Biochemist: The target is a cupin domain-containing protein from Bacillaceae: MTIKKAEESQTFNDARFTKNILFKEEGTTAFILNFLPGQTLPPHPHPGAHVYLFVMEGSGICTIDNEKHDISAKDVIHCEDKQILSVENNGHAPLSIYVVLAKKS

The starting nanobody, numbered sequentially along its chain, is: QVQLQESGGGLVQAGGSLRLSCAGSGRLSDFNAVAWFRQAPGKEREFVSSIKWSLGTTVYRDSVKGRFTIARDNAANAVYLQMNSLKPEDTAVYYCAASSGFDRYDYWGQGTQVTVSS

This is the structural model for those sequences.
């Protein structure tokens, strides 16, 4: 059993978003993405993996296959492996998202 | 409704220090977080630092990390921003803000001017 304080992985860089890995297991990676206002995660798919996102703090826009969705704290999002995902912090406060990549069996 | 009041701004030479204070008309401990934002002339307001009341966890943007320290004082019902090694680019109006939830800051002070001369 391993316990981590998620807030200790909320670190922010002025130039770009950060990615802090919490757990890496065979077939599964869990990490936190952190965005200052204006920062983005570029559009991309995750071949062979389900993507689960939990918005820890903040708000922003999550785009899946060109459809924009407002997201905010406590939203839970699932993105299928072939869908194109991007994230933007269009707010005034920091945005932190917990992400699990789960390899499809 | 809680009102926030900043104080401690002023004019300082580069390399100097200032301490900003944020006081609330109600208990600041009722908020999830208290933060400092700043806005320079002609620029958008930007996040500087925050503190969570539960664990006292602090967050800083990289450009102020190591120079600024945010702290809370429950007995004084206040939050402080100690600003050391000040640079001209730190010149801005500094705002205290508070959030009762996890997604946005809804409570704002009127701001205090900080001017750093070279």
């Amino acid at each position: 059993m391993t316990i981590k304080k998620a807030e200790e992985s909320q670190t922010f860089n002025d130039a770009r978003f950060t990615k802090n890995i919490l757990f890496k297991e065979e077939g599964t990676t869990a990490f936190i993405l952190n965005f200052l206002p204006g920062q983005t995660l570029p559009p991309h798919p995750h071949p062979g993996a389900h993507v689960y996102l939990f918005v820890m703090e903040g708000s922003g826009i999550c785009t899946i296959d060109n459809e924009k969705h407002d997201i905010s704290a406590k939203d839970v999002i699932h993105c299928e492996d072939k869908q194109i995902l991007s994230v933007e912090n269009n707010g005034h406060a920091p945005l932190s998202i917990y992400v699990v990549l789960a390899k499809k069996s | 409704q809680v009102q926030l009041q900043e104080s401690g701004g002023g004019l300082v030479q580069a390399g100097g220090s200032l301490r900003l204070s944020c006081a609330g008309s109600g208990r600041l401990s009722d908020f999830n977080a208290v933060a400092w934002f700043r806005q320079a002339p002609g620029k958008e307001r930007e996040f500087v630092s925050s503190i969570k009341w539960s664990l006292g966890t602090t967050v800083y943007r990289d450009s102020v990390k190591g120079r600024f320290t945010i702290a809370r004082d429950n007995a004084a019902n206040a939050v402080y921003l100690q600003m050391n090694s000040l640079k001209p680019e730190d010149t801005a109006v500094y705002y205290c803000a508070a959030s009762s939830g996890f997604d946005r800051y809804d409570y704002w002070g009127q701001g205090t001017q900080v001017t750093v001369s070279s």

Structural biologist: All structures and binding outcomes here are predictions, with no measurements behind them.

Biochemist: In the first round, are Val59→Gly and Phe102→Asp substitutions I'd regret ordering? Val59, in CDR2, rests on target Phe12. Phe102, in CDR3, lies against target Lys74 and shares a backbone hydrogen bond with target Gly58.

Structural biologist: Probably; predicted binding gets much worse, and no reliable pose emerges. Both substitutions remove hydrophobic surface, so either could be responsible.

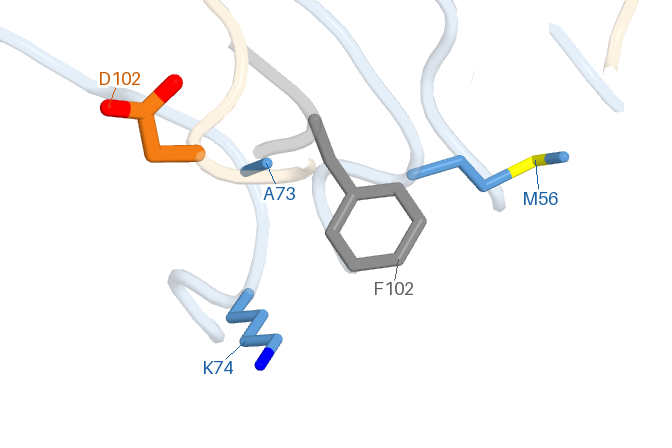
Phe102→Asp near target Met56, Ala73 and Lys74, with the old side chain gray, the new one orange and target residues blue. The close-ups each come from a single predicted structure, whose polar contacts are dashed; the text goes by what most predictions agree on, which may be fewer bonds.

Biochemist: True or false: Phe102→Tyr with Asp103→Asn would cost some binding. These CDR3 neighbors both meet target Gly58, and respectively touch its Lys74 and Ala73.

Structural biologist: True, predicted binding drops, and the nanobody's placement is uncertain. The added hydroxyl or lost charge might matter, but I can't separate them.

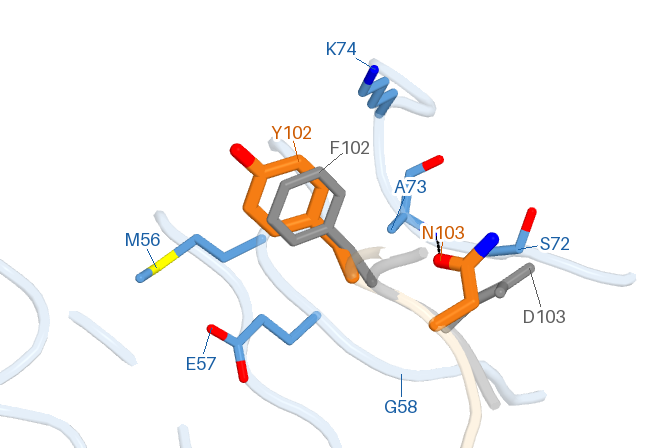
Phe102→Tyr and Asp103→Asn, with target Gly58, Ala73 and Lys74.

Biochemist: How does Thr57→Arg with Phe102→Gly look? Thr57, in CDR2, hydrogen-bonds to target Glu7, while Phe102 meets target Gly58 and Lys74.

Structural biologist: Poor; modelled binding deteriorates sharply, with no dependable pose. Glycine removes the ring and may loosen CDR3, while arginine may fit badly despite the nearby acid.

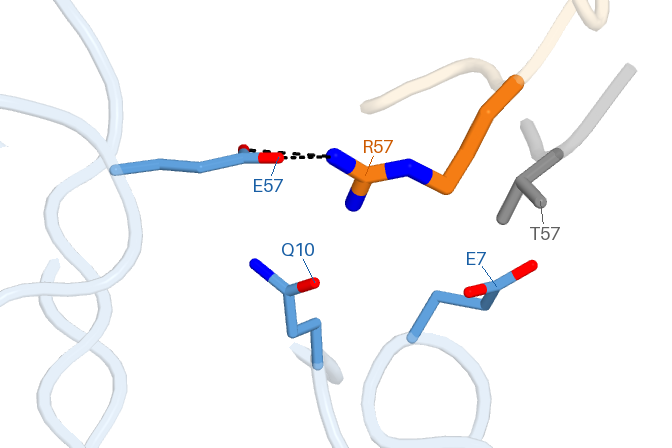
Thr57→Arg, with target Glu7, Gln10 and Glu57.

Biochemist: Does Asn32→Tyr with Val59→Gln enhance affinity over the parent? Asn32, in CDR1, has no steady partner, and Val59 touches target Phe12.

Structural biologist: Yes, predicted affinity is enhanced, making this the new parent. Tyr32 lies against target Glu57 and hydrogen-bonds to it, while Gln59 reaches target Gln10 as well as Phe12. Binder Lys52 loses its salt bridge to target Glu7, and binder Asp62 trades a backbone hydrogen bond with target Asp14 for one with Phe12. The longer side chains probably span gaps, though the credit can't be divided.

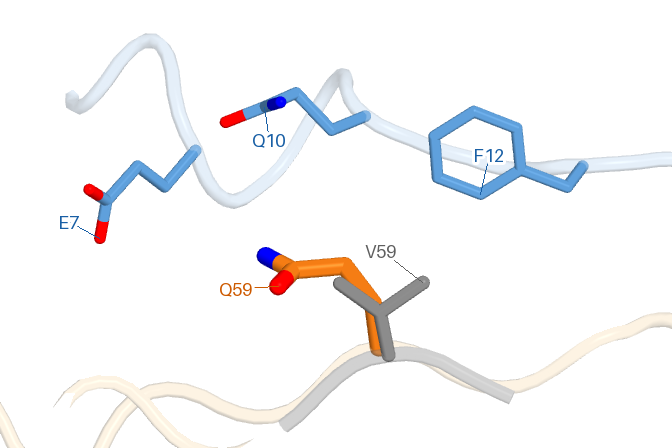
Val59→Gln, with target Glu7, Gln10 and Phe12.

Biochemist: Tighter or looser after Phe102→Leu and Tyr105→Phe? In CDR3, Phe102 contacts target Gly58 and Lys74, and Tyr105 sits on target Ala93.

Structural biologist: Neither, really, in the prediction, so the parent stays. Leu102 keeps both contacts and adds target Ala73. Phe105 retains target Ala93 and makes a backbone hydrogen bond to target His92. Apparently neither the ring at 102 nor the hydroxyl at 105 is essential.

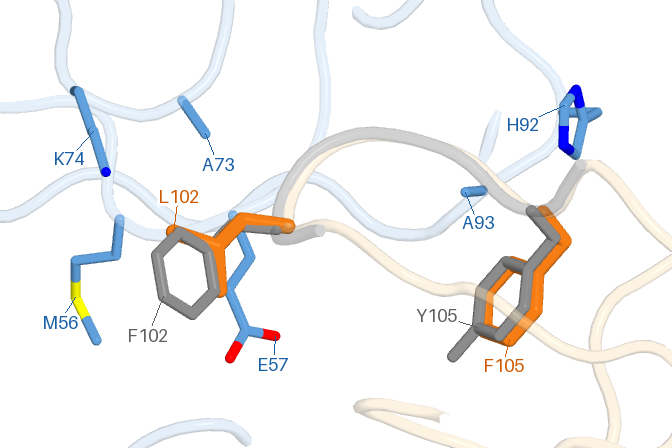
Phe102→Leu and Tyr105→Phe, with target Ala73, Lys74, His92 and Ala93.

Biochemist: Would I regret ordering Leu55→Tyr with Tyr105→Arg? Leu55, in CDR2, only grazes target Glu7, while Tyr105 covers target Ala93.

Structural biologist: Probably; expected binding is far weaker, without a convincing pose. A charged side chain may be a poor replacement for a ring against alanine's methyl group, although Tyr55 could also contribute.

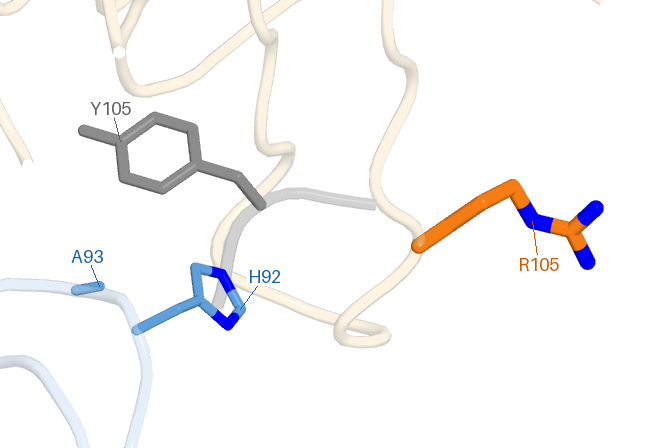
Tyr105→Arg laid onto the parent's pose, with target His92 and Ala93.

Biochemist: True or false: Tyr32→Arg with Phe102→Ile would cost binding. Tyr32 hydrogen-bonds to target Glu57, and Phe102 engages target Gly58 and Lys74.

Structural biologist: True, the predicted loss is large, and the geometry is unresolved. Arginine may not reproduce tyrosine's fit, or isoleucine's branching close to the backbone may disturb CDR3.

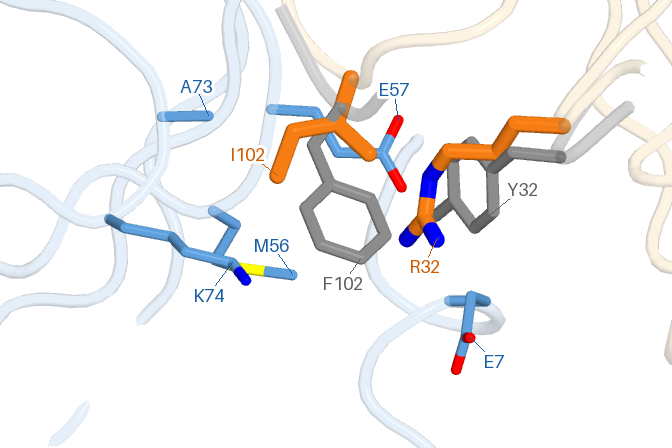
Tyr32→Arg and Phe102→Ile, with target Glu57, Ala73 and Lys74.

Biochemist: How does Thr57→Val with Asp103→Tyr look? Thr57 hydrogen-bonds to target Glu7, and Asp103 touches target Gly58.

Structural biologist: Poor; computed binding deteriorates greatly. Val57 touches target Glu7 without the hydrogen bond, and Tyr103 lies against target Ser72 and Ala73 instead of Gly58. The missing hydroxyl at 57 or the bulk at 103 could explain it.

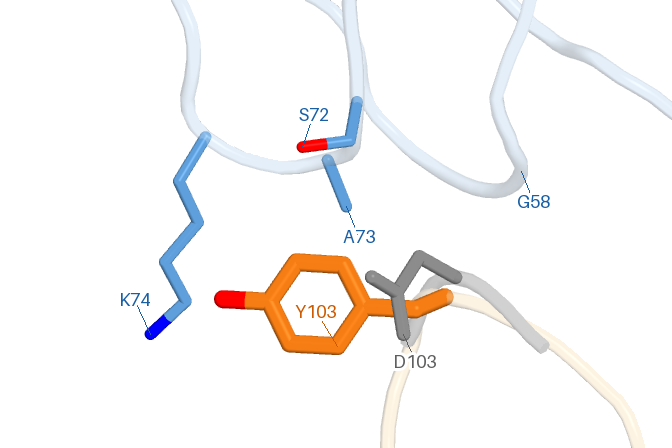
Asp103→Tyr, with target Gly58, Ser72 and Ala73.

Biochemist: Does Asp103→Asn with Tyr105→Asp enhance affinity? The old residues rest on target Gly58 and Ala93, respectively.

Structural biologist: No, predicted affinity is greatly diminished, with no trustworthy pose. Putting a carboxylate against nonpolar alanine is plausibly costly, though Asn103 also features in an earlier loss.

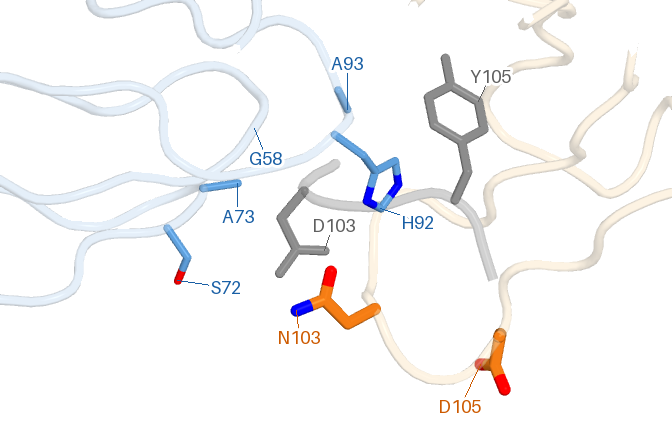
Asp103→Asn and Tyr105→Asp laid onto the parent's pose, with target Gly58, His92 and Ala93.

Biochemist: Tighter or looser after Asp103→Asn and Tyr105→Gln, changing those same contacts with target Gly58 and Ala93?

Structural biologist: Much looser, by prediction, and again without a settled pose. Glutamine is neutral, so charge at 105 can't explain both rounds. They share the lost ring and Asn103, and either could hurt.

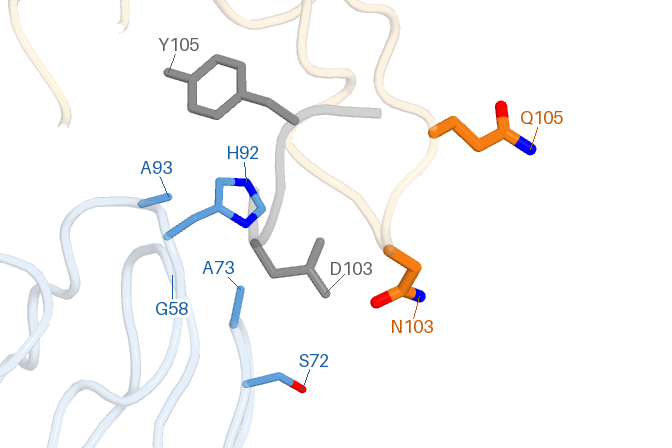
Asp103→Asn and Tyr105→Gln laid onto the parent's pose, with target Gly58, His92 and Ala93.

Biochemist: Would I regret Trp53→Met with Gln59→Val in CDR2? Trp53 makes no consistent target contact, while Gln59 touches target Gln10 and Phe12.

Structural biologist: Probably; modelled binding gets much worse. Met53 also lacks a steady partner, and Val59 keeps only target Phe12. That lost contact hardly explains so large a drop; perhaps Trp53 supports the loop's shape.

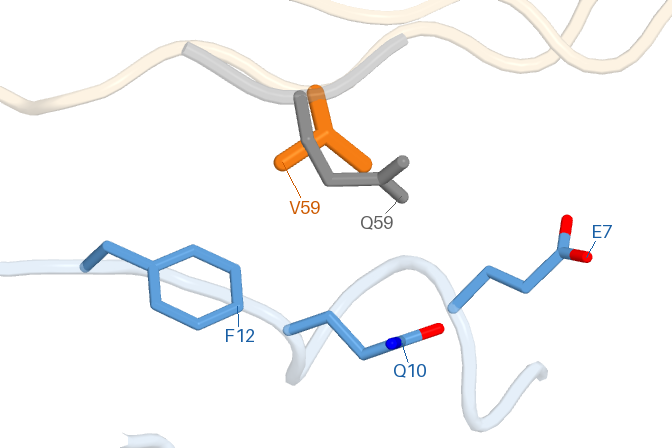
Gln59→Val, with target Glu7, Gln10 and Phe12.

Biochemist: True or false: Thr57→Phe with Asp103→Ser would cost binding. Thr57 has its hydrogen bond to target Glu7, and Asp103 sits against target Gly58.

Structural biologist: False; it gains predicted binding and becomes the parent. Phe57 leans on target Glu7, and Ser103 hydrogen-bonds to the backbone of target Ala73. Binder Asp62 switches its backbone hydrogen bond from target Phe12 back to Asp14. The broad ring, the small hydroxyl-bearing side chain, or both may help.

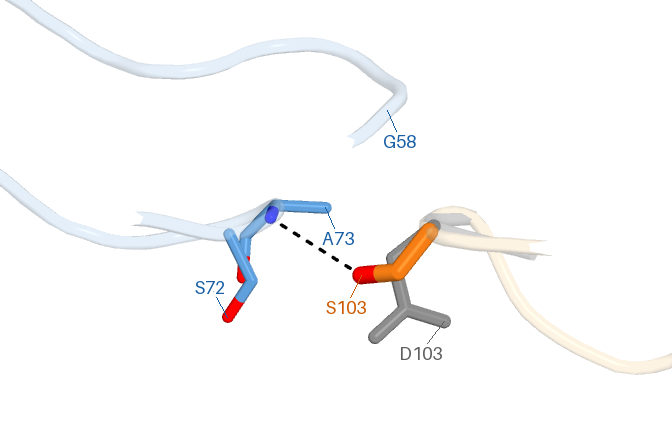
Asp103→Ser, with target Gly58, Ser72 and Ala73.

Biochemist: How does Tyr105→Phe look alone? The tyrosine still rests on target Ala93.

Structural biologist: Unremarkable, with predicted binding about unchanged, so the parent keeps tyrosine. Phe105 holds that contact and makes a backbone hydrogen bond to target His92. This isolated substitution suggests the hydroxyl contributes little.

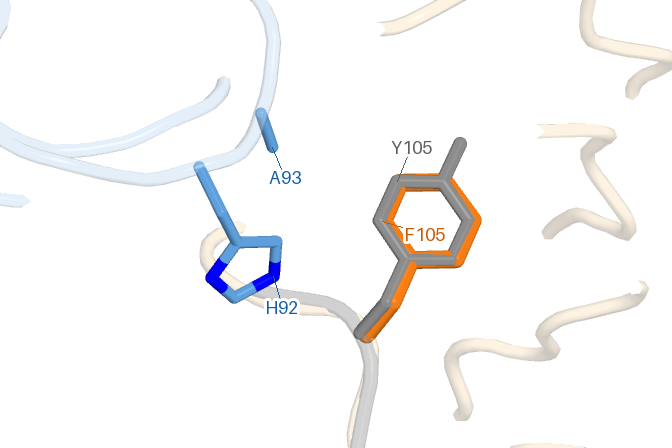
Tyr105→Phe, with target His92 and Ala93.

Biochemist: Does Phe102→Arg with Ser103→Gly enhance affinity? Phe102 meets target Gly58 and Lys74, and Ser103 bonds to the backbone of target Ala73.

Structural biologist: No, computed affinity is comparable, and the parent stands. Arg102 keeps the backbone bond to target Gly58 and lies against target Glu57, while Gly103 just brushes target Gly58 and Ala93. Binder Lys52 gains contacts with target Glu7 and Gln10, and binder Phe57 with target Lys5, possibly offsetting what CDR3 loses.

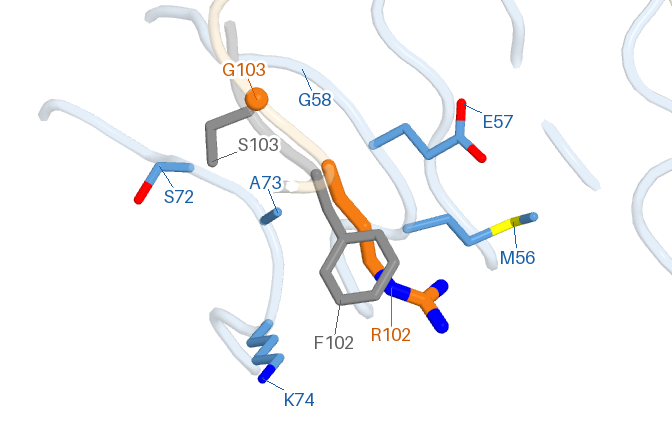
Phe102→Arg and Ser103→Gly, with target Glu57, Gly58, Ala73 and Lys74.

Biochemist: Tighter or looser after Phe57→Leu and Gln59→Arg? In this parent, those positions touch target Glu7 and Phe12, respectively.

Structural biologist: Far looser in the prediction, with no clear docking arrangement. Leucine may lack the ring's reach, or arginine may not suit the space beside target Phe12.

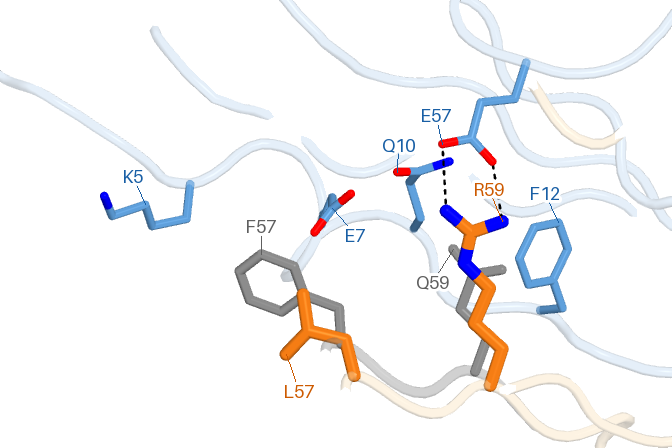
Phe57→Leu and Gln59→Arg, with target Glu7, Gln10 and Phe12.

Biochemist: Is Leu55→Arg something I'd regret ordering? Leu55 currently has no stable contact with the target.

Structural biologist: No, predicted binding improves greatly, and this becomes the parent. Arg55 lies along target Glu7 and forms a salt bridge with it. Binder Phe57 now also reaches target Lys5 and Glu8, and binder Gln59 hydrogen-bonds to the backbone of target Glu7. The gain belongs to this one substitution, probably because the charge pair settles CDR2 against the target's acidic helix.

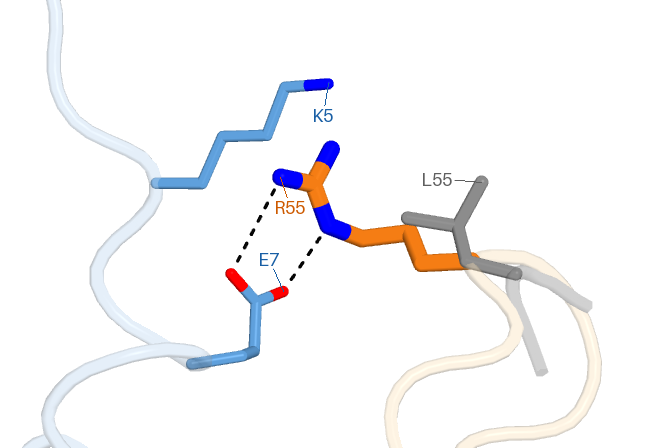
Leu55→Arg, with target Lys5 and Glu7.

Biochemist: True or false: Phe57→Lys with Phe102→Tyr would cost binding. Phe57 spans target Lys5, Glu7 and Glu8, while Phe102 contacts target Gly58 and Lys74.

Structural biologist: True, much of the modelled binding is lost. Lys57 touches both glutamates and forms a salt bridge with target Glu8, but leaves target Lys5. Binder Gln59 loses target Glu7 and Gln10, and binder Phe37 loses target Ala93. Tyr102 keeps the old contacts, so I suspect the missing ring at 57, although Tyr102 also appears in an earlier loss.

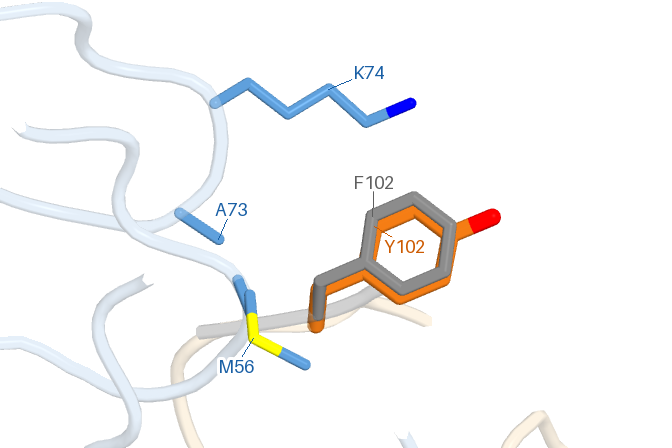
Phe102→Tyr, with target Met56, Ala73 and Lys74.

Biochemist: How does Phe57→Asp with Tyr105→Val look? Phe57 covers target Lys5, Glu7 and Glu8. Tyr105 touches target Ala93 and now has a backbone hydrogen bond to target His92.

Structural biologist: Poor; expected binding deteriorates severely, and no pose is credible. The target's glutamates probably repel aspartate, and valine may be too short to replace a ring.

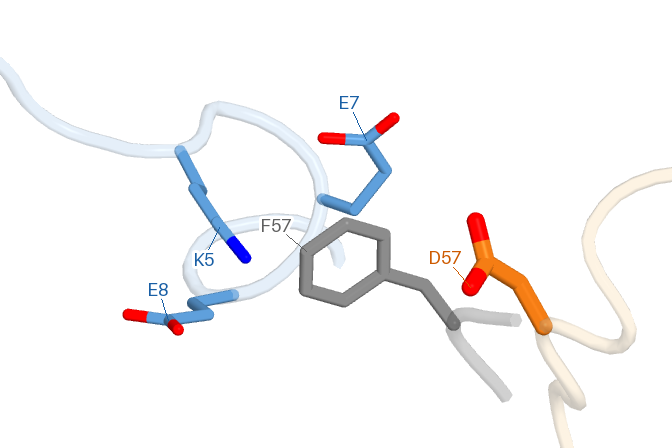
Phe57→Asp, with target Lys5, Glu7 and Glu8.

Biochemist: Which design comes out best overall?

Structural biologist: The one carrying Asn32→Tyr, Leu55→Arg, Thr57→Phe, Val59→Gln and Asp103→Ser. It is predicted to bind far better than the start, with a confidently modelled interface. Its sequence is: QVQLQESGGGLVQAGGSLRLSCAGSGRLSDFYAVAWFRQAPGKEREFVSSIKWSRGFTQYRDSVKGRFTIARDNAANAVYLQMNSLKPEDTAVYYCAASSGFSRYDYWGQGTQVTVSS

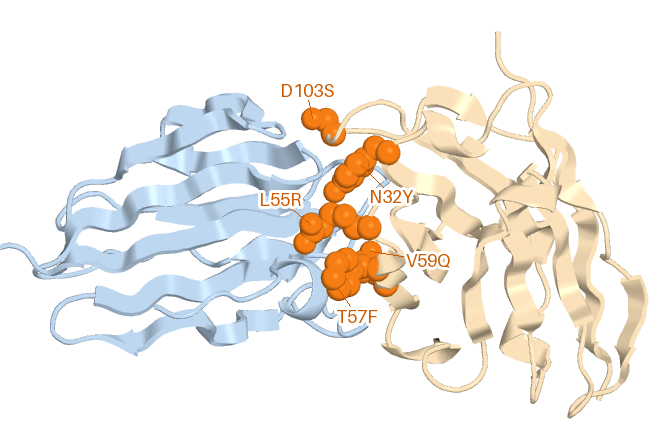
The whole final complex, with the target pale blue, the binder pale orange and side chains that differ from the start as orange spheres.

Biochemist: So what does this target want from a binder?

Structural biologist: The predictions favor a CDR2 fitted around target Glu7: arginine at binder position 55 for the salt bridge, phenylalanine at 57 for broad packing, and glutamine at 59 to reach target Gln10 and Phe12. Only arginine's benefit is shown in isolation. Target Glu57 takes a hydrogen bond from binder Tyr32 and a salt bridge from binder Lys52.

In CDR3, they favor a small residue at 103, an aromatic ring at 105, and a residue at 102 that preserves the backbone bond to target Gly58, as phenylalanine, leucine and arginine can. The framework, never varied here, also carries the interface: binder Phe37, Phe47 and Trp108 cover the target's His92 to Pro94 loop, while binder Arg61, Asp62 and Ser63 hold target Asn13 and Asp14.

With the caution that the evidence comes from paired substitutions, the predictions argue against removing the rings at binder positions 32, 53, 57 or 105, putting glycine, aspartate, isoleucine or tyrosine at 102, or placing asparagine or tyrosine at 103. They also discourage adding positive charge merely because a glutamate is nearby: it helps predicted binding at 55, but accompanies large losses at 32, 57 and 59.